# Side-chain replacements in a minibinder against an XRE family regulator

Our target is an XRE family transcriptional regulator from Alphaproteobacteria.

Target sequence: MLIPSRKCWRIMDKAITDLRAYDRAKVALETGDDELLPAEYVGRIIAGENPLRVWRDVRGMTQMALADASGVNRVQIANIESGIKAGSVATVKKLAEALNITVDELI

Starting minibinder sequence: ENETYIFEYPLENVRSVERGDGTLYFVNLTWEDKNGVERTVEIPVLFDKDSATGRKRYISSDKPVSVLALIKDGKLKILIKEKDLEKLLQ

Modelled complex:
């Protein structure tokens, strides 16, 4: 009669699975497959600030530095950050590559 | 087109596992898809002890998902794009 041990097995198996998920998340940070952001920057994105501006600040880049790294004109970067202009898919891809993020993180 | 979803939870309602250098929260995301079907997915979100979590890659190496997360005022807030939510279903 092992019915109580089945419930015990499930509880113990879940705890082991949770700890392994924690360890995998830590490994992803260490390998660079994942990235933590300071709460300030996450808060700015959640509050609706343009993500291009926030990610540029995360990378410690001026608009000029991003223009140089991406090949996108600085005035165009300023217009995208201010919301005047959305930017083409090709433009957003260049910016995302220079910032080491995905296109979806910018749009 | 690629809609932004924001989820908010009282922190005490979120299951977690804690280690000395951080906490992994297991967050249930529930939303109605474009066909009117209710979907629920559990995602892990890591916070180290000194920072909020933001992400370039998450969940799986062959299907990366970007999730932004913040703990403030006793609440866990999640921001995720519609296309990333759809990836979690695949």
């Amino acid at each position: 009669m092992l019915i109580p041990s089945r419930k015990c097995w499930r509880i113990m198996d879940k705890a082991i699975t949770d700890l392994r998920a924690y360890d995998r998340a830590k490994v992803a940070l260490e390998t660079g497959d994942d990235e933590l952001l300071p709460a300030e920057y996450v808060g700015r994105i959640i509050a609706g600030e343009n993500p291009l501006r926030v990610w540029r600040d995360v990378r410690g880049m001026t608009q000029m530095a991003l223009a140089d790294a991406s090949g996108v004109n600085r005035v165009q970067i300023a217009n995208i950050e201010s919301g005047i202009k959305a930017g083409s898919v090709a433009t957003v891809k260049k910016l995302a590559e220079a910032l080491n993020i995905t296109v979806d993180e910018l749009i | 087109e690629n809609e932004t979803y924001i989820f908010e939870y009282p922190l005490e309602n979120v299951r977690s596992v804690e280690r000395g250098d951080g906490t992994l929260y297991f967050v249930n995301l529930t939303w109605e898809d474009k066909n009117g079907v209710e979907r629920t997915v559990e995602i892990p979100v890591l916070f180290d002890k000194d920072s909020a979590t933001g992400r370039k890659r998450y969940i799986s190496s062959d299907k990366p998902v970007s999730v932004l997360a913040l703990i403030k005022d006793g609440k866990l807030k999640i921001l995720i794009k519609e296309k990333d939510l759809e990836k979690l279903l695949q």

Every structure here is computed rather than measured, so take each effect on binding as a prediction.

Variant 1. We begin with three replacements in the binder: N to H at position 2, V to R at position 17 and L to F at position 70. Benchmarked against the starting design, our baseline, this variant ranks far lower for predicted binding. In the baseline, binder V17 rests against target D18, L19 and Y22, and binder L70 against target A39 and I46. Both strand positions receive larger side chains, so crowding is plausible, but the variant has no reliable bound structure in which to check.

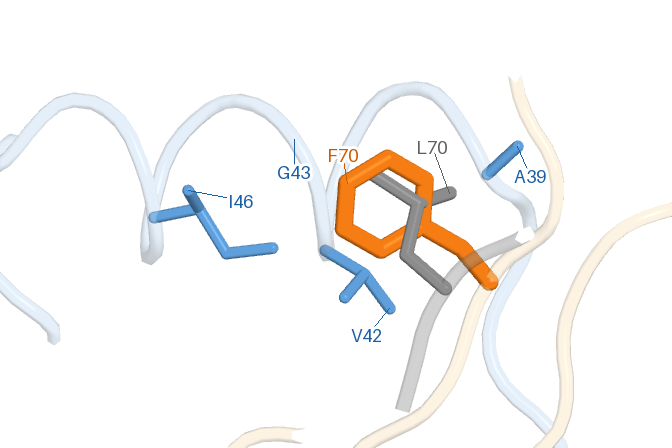
L to F at binder position 70, with the old side chain in gray, the new one in orange, and target A39, V42, G43 and I46 in blue. Each close-up shows one of several predicted models, with close polar atoms joined by dashes; only those that persist from model to model count as bonds in the text.

Variant 2. Now take I to V at position 6, F to L at position 26 and A to Y at position 52: predicted binding is probably indistinguishable from the baseline, which we keep. The smaller binder L26 still meets target D18 but no longer reaches A21. Binder Y52 lies against target L37 and P38, whereas alanine met A39, and position 6 loses only a marginal contact. These replacements may each be tolerated, or their effects may cancel.

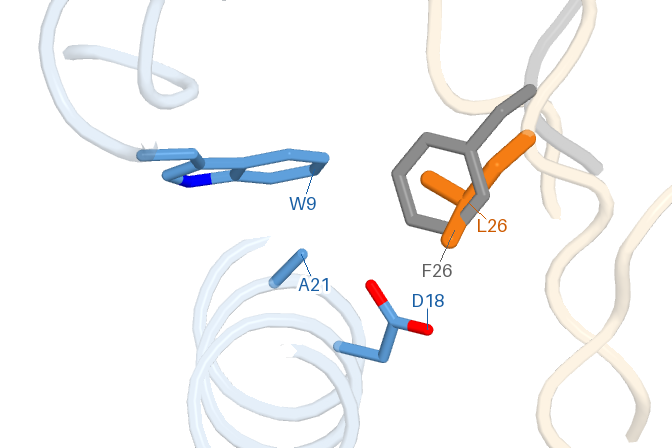
F to L at binder position 26, with target W9, D18 and A21.

Variant 3. Replacing L with Y at position 24 and K with Q at position 56 produces much looser predicted binding than the baseline. Binder L24 normally sits on target A21 and Y22, while binder K56 lies along target N100 and I101 and hydrogen-bonds to the N100 backbone. No dependable complex emerges, so we can only suspect the added bulk at one site or the lost charge and reach at the other.

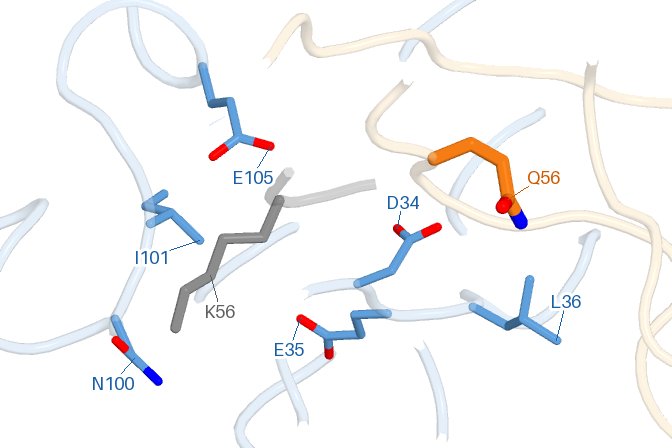
K to Q at binder position 56, overlaid on the baseline pose near target D34, E35, N100 and I101.

Variant 4. Set against the baseline, the variant with F to L at position 26 and L to A at position 68 ranks lower for predicted binding. Binder L26 again gives up target A21. Binder L68 makes a hydrophobic contact with target I45, but alanine only grazes that residue and its neighbors V42 and I46. Since leucine at 26 appears without net cost in variant 2, the shortened side chain at 68 is the likelier cause.

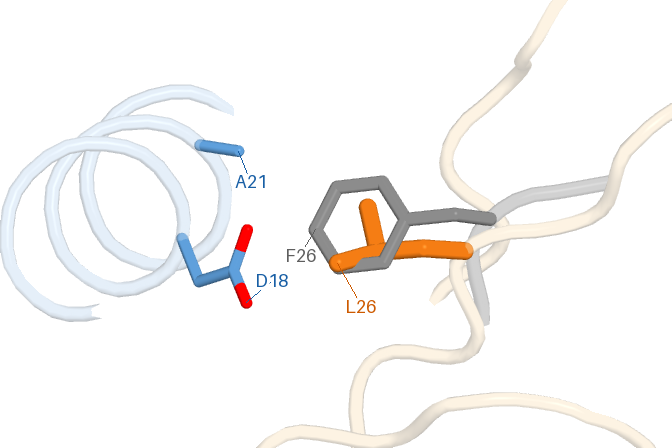
F to L at binder position 26, beside target D18 and A21.

Variant 5. Consider K to T at position 56 and S to E at position 66: the prediction is much looser binding than the baseline. Binder T56 loses the lysine's contacts with target N100 and I101. Binder S66 hydrogen-bonds to target E105, and glutamate trades that bond for two negative charges side by side. Both changes look costly, and a new salt bridge from binder D48 to target K26 does not rescue the variant.

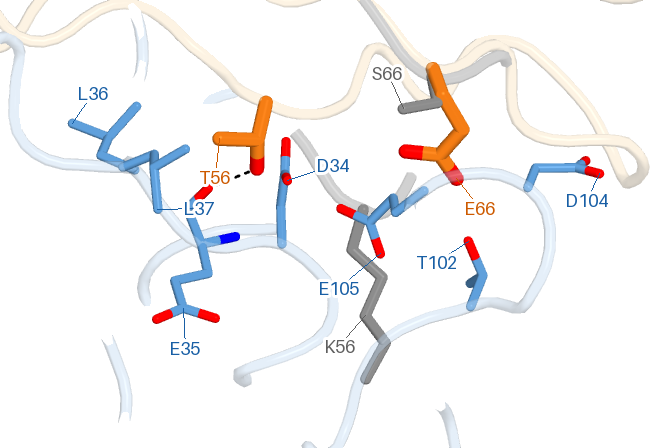
K to T at binder position 56 and S to E at position 66, with the old binder overlaid on the new pose near target D34, L36 and E105.

Variant 6. Together, L to H at position 24, L to I at position 68 and A to R at position 69 produce far looser computed binding than the baseline. Histidine brings a polar ring to where leucine covers target A21 and Y22, isoleucine changes the shape facing target I45, and arginine adds a long, charged chain near target V42. Any of these could disturb nonpolar packing, but the binder's placement is too uncertain to say which.

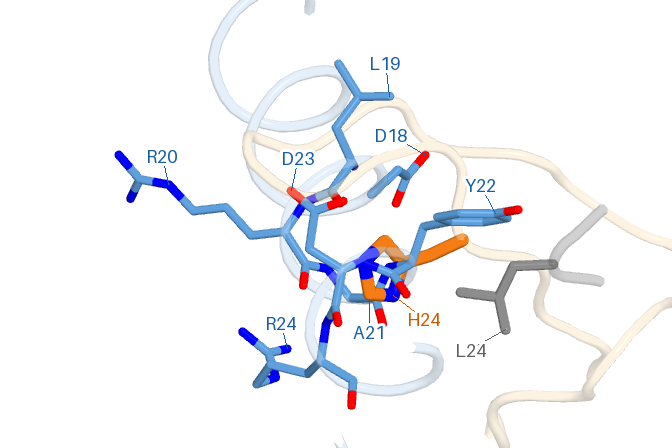
L to H at binder position 24, overlaid on the baseline pose near target D18, A21 and Y22.

Variant 7. Benchmarked against the baseline, the combination of V to A at position 17, G to R at position 22 and F to L at position 26 ranks far lower for predicted binding. In the baseline, binder V17 and F26 cover the target helix between D18 and Y22, and the backbone of binder G22 hydrogen-bonds to target Y22. Trimming two side chains while adding a bulky one may unseat this patch, though we have no trustworthy complex to confirm it.

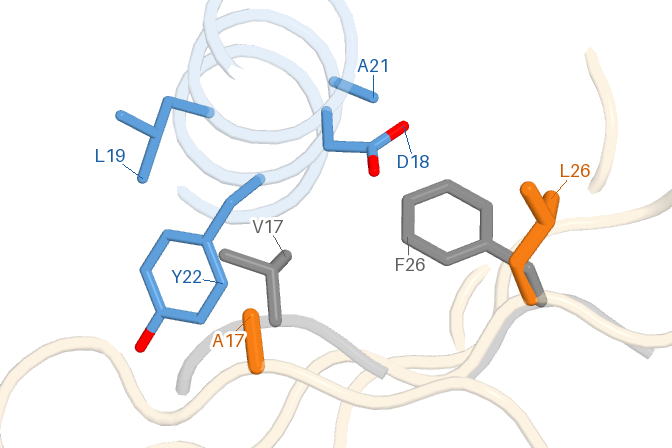
F to L at binder position 26 and V to A at position 17, overlaid on the baseline pose with target D18, L19, A21 and Y22.

Variant 8. Next come A to V at position 52, R to K at position 57 and L to E at position 68, and binding is predicted to be looser than the baseline. Binder V52 only skims target A39, while binder K57 gains a backbone hydrogen bond with target D34. Binder E68 does reach target V42 and I45, but it presses a carboxylate against hydrocarbon. The cost of stripping water from that charge is a reasonable, if unisolated, explanation.

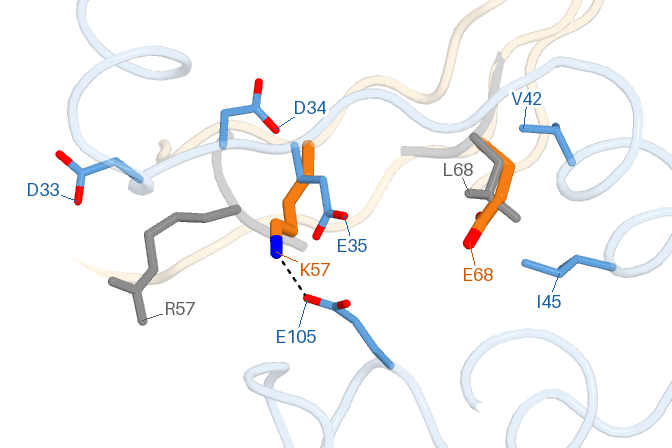
R to K at binder position 57 and L to E at position 68, with the old binder overlaid on the new pose near target D34, V42 and I45.

Variant 9. R to P at position 15, T to A at position 53 and S to Y at position 66, compared with the baseline, give much looser predicted binding. The original side chains supply, respectively, a salt bridge to target D18, a contact with target L36 and a hydrogen bond to target E105. Proline cannot form that bridge, and tyrosine may be too large for the serine's place. The modeling settles on no convincing arrangement, so these remain suspicions.

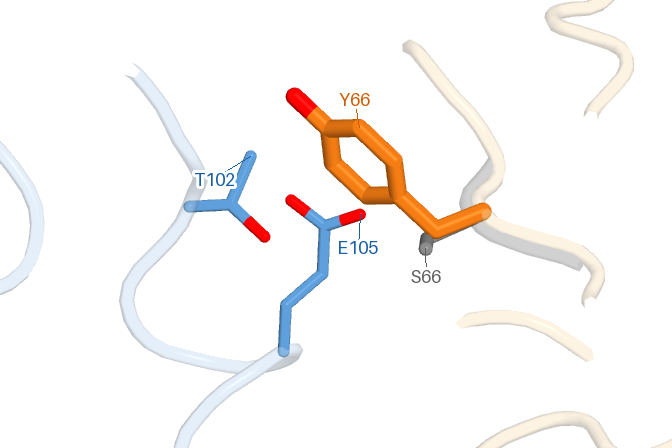
S to Y at binder position 66, overlaid on the baseline pose with target T102 and E105.

Variant 10. With R to M at position 19, L to Q at position 70 and K to Q at position 81, the variant ranks far below the baseline for predicted binding. Methionine lacks the charge that pairs binder R19 with target D23. Glutamine at 70 offers a polar group to target A39 and I46, and at 81 it replaces a lysine that hydrogen-bonds to the backbone of target I107. Without a reliable complex, we cannot apportion the loss.

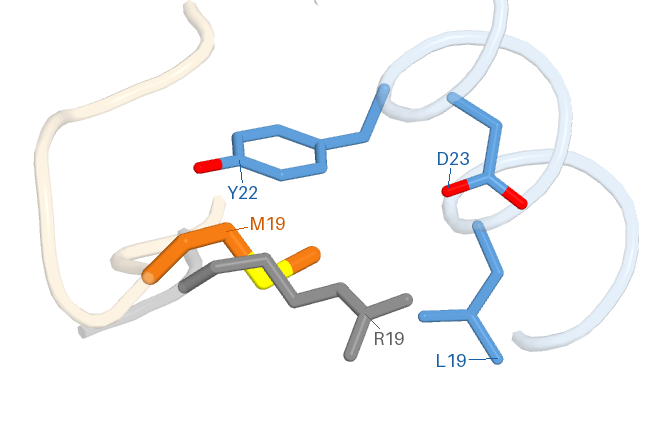
R to M at binder position 19, with target L19, Y22 and D23.

Variant 11. Now take N to L at position 2, I to V at position 6 and A to E at position 69: expected binding is looser than the baseline. All three positions are marginal to the interface before and after, so their own contacts explain little. Elsewhere, binder D48 leaves target L36, binder R55 moves against it, and binder K56 meets target W55 and E105, which suggests an indirect effect.

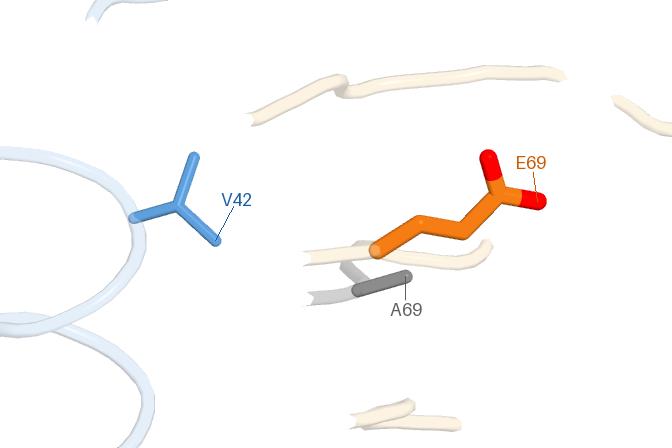
A to E at binder position 69, beside target V42.

Variant 12. The replacements L to F at position 24, K to R at position 56 and L to S at position 70 produce far looser modeled binding than the baseline. The first two keep their chemical class but change shape, while serine removes most of the nonpolar surface facing target A39 and I46. The bound geometry is uncertain, though the result fits the idea that the two leucines suit their sites.

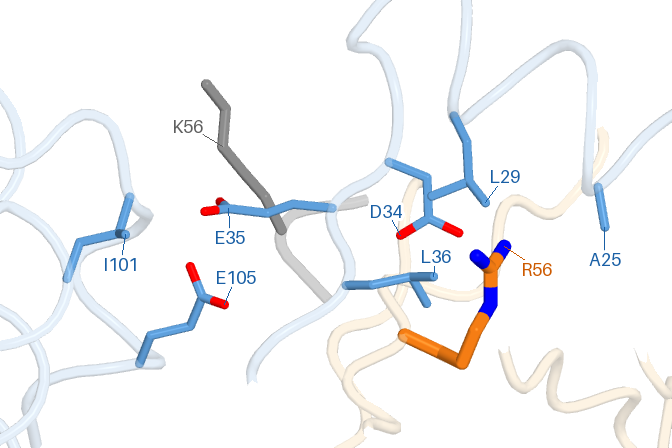
K to R at binder position 56, overlaid on the baseline pose near target D34, E35, I101 and E105.

Variant 13. Benchmarked against the baseline, the variant with R to E at position 19 and G to R at position 54 ranks lower for predicted binding. Binder R54 gains salt bridges with target E35 and E105 and leans on target L37 and W55. Binder E19 stays against target Y22 but forfeits the bridge to D23. That loss, or the cost of replacing a flexible loop glycine, may outweigh the new contacts.

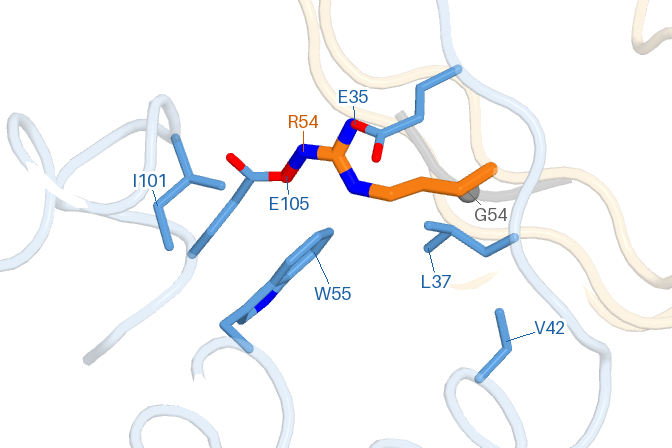
G to R at binder position 54, with target E35, L37, W55 and E105.

Variant 14. Consider G to D at position 20 and G to S at position 22: the prediction is tighter binding than the baseline. Where glycine made a backbone hydrogen bond to target Y22, binder S22 nestles against that tyrosine and hydrogen-bonds to target K26. Binder D20 only brushes target Y22, and binder G54 gains a backbone-to-backbone hydrogen bond with target L37. The small, polar serine looks useful, although the replacements are not separated. Both carry forward into the new baseline.

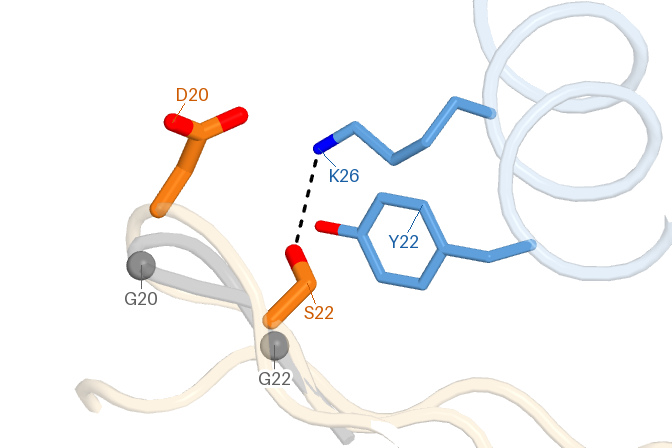
G to S at binder position 22 and G to D at position 20, with target Y22 and K26.

Variant 15. G to A at position 54 and R to F at position 55, compared with this baseline, give much looser predicted binding. Glycine may let the binder loop adopt the shape needed for its backbone bond with target L37, and phenylalanine cannot reproduce the salt bridge from binder R55 to target D34. Either could matter, but the variant cannot be placed on the target with any certainty.

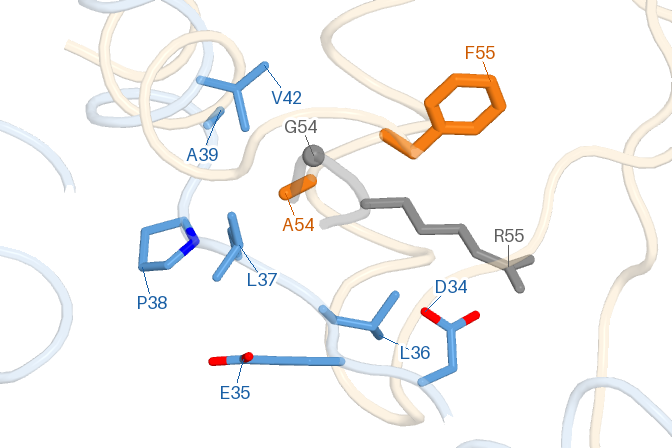
R to F at binder position 55 and G to A at position 54, overlaid on the baseline pose near target D34, L36 and L37.

Variant 16. Set against the baseline, the variant with A to K at position 52, L to Y at position 68 and K to R at position 83 ranks higher for predicted binding. Binder Y68 keeps the contact with target I45, extends to L37 and W55, and hydrogen-bonds to W55. Its ring seems suited to that nonpolar patch, where its hydroxyl also finds a partner. Binder R83 forms a salt bridge with target D104, which lysine hardly reached, while position 52 remains marginal. We cannot divide the credit, and all three join the baseline.

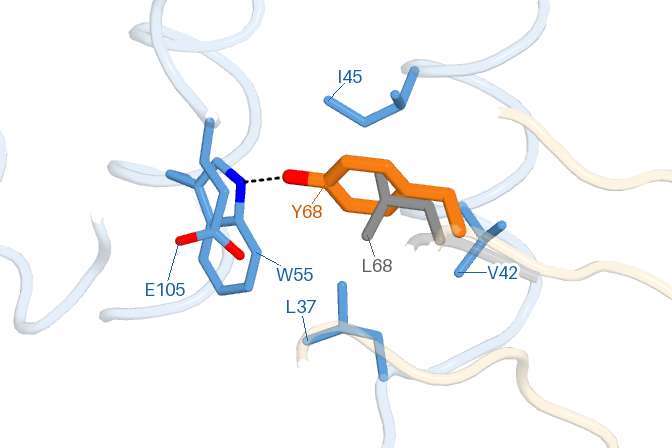
L to Y at binder position 68, with target L37, V42, I45 and W55.

Variant 17. Next come F to Y at position 26, S to A at position 66 and R to K at position 83, and binding is predicted to be looser than the updated baseline. Binder Y26 adds hydrogen bonding to target D18. However, binder A66 cannot hydrogen-bond to target E105, binder K83 lets go of target D104, and binder R19 loses its bridge to target D23. These losses apparently outweigh the gains, which include a bridge from binder R57 to target E105.

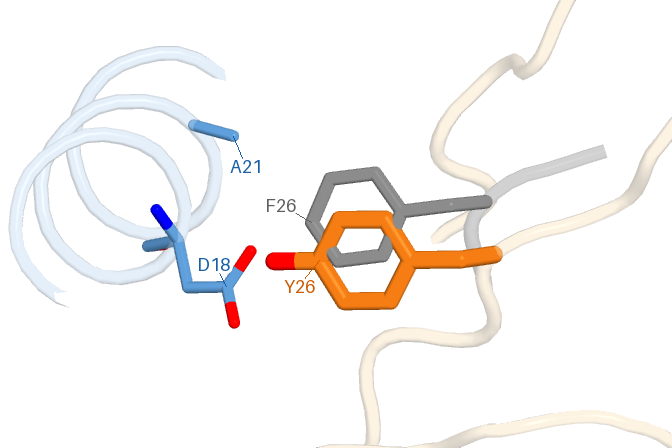
F to Y at binder position 26, with target D18 and A21.

Variant 18. R to E at position 19 and E to Y at position 42 produce looser computed binding than the baseline. Binder position 42 makes no lasting target contact in either form, which points toward position 19. As in variant 13, glutamate stays against target Y22 but cannot pair with the acidic D23, and here the contact with target L19 goes too. A long, positive side chain seems the better match.

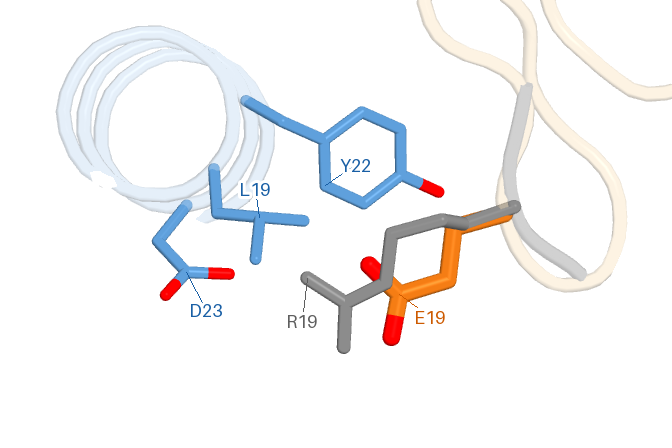
R to E at binder position 19, with target L19, Y22 and D23.

The best design overall is variant 16, which is predicted to bind more tightly than the start and has a confidently modeled interface. It carries G to D at position 20, G to S at position 22, A to K at position 52, L to Y at position 68 and K to R at position 83.

Final sequence: ENETYIFEYPLENVRSVERDDSTLYFVNLTWEDKNGVERTVEIPVLFDKDSKTGRKRYISSDKPVSVYALIKDGKLKILIKERDLEKLLQ

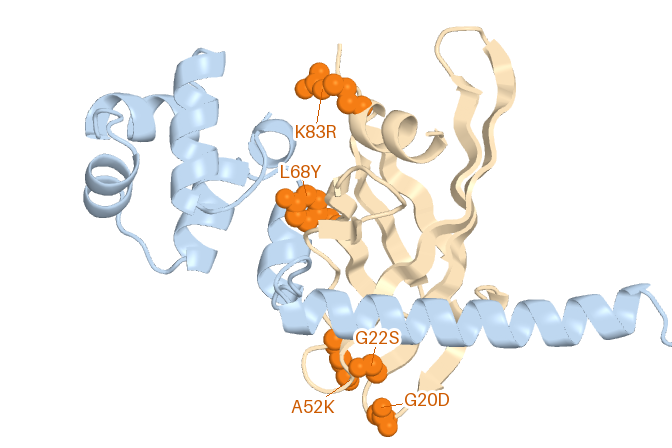
The final complex, with the target in pale blue, the binder in pale orange and the side chains that differ from the start as orange spheres.

So what does this target want from a binder? Because the replacements come in groups, each preference is an inference. The predictions favor nonpolar strand residues laid against the target's helices: binder V17, L24, F26 and L46 around target A21 and Y22, and binder L70 and L79 around target I46. At binder position 68 they favor tyrosine, which both covers target I45 and hydrogen-bonds to W55.

Around those patches, they favor arginines at binder positions 15, 19, 55 and 83, facing target D18, D23, D34 and D104, respectively. They also favor small hydrogen-bonding serines at binder positions 22 and 66, for target K26 and E105, and keeping G54 and K56 in the binder loop. Position 52 appears more forgiving.

The predictions argue against acidic side chains at binder positions 19, 66 and 68, against shrinking position 68, and against polar or bulkier substitutes for the leucines at 24 and 70. They also caution against adding a new contact at the expense of an existing salt bridge.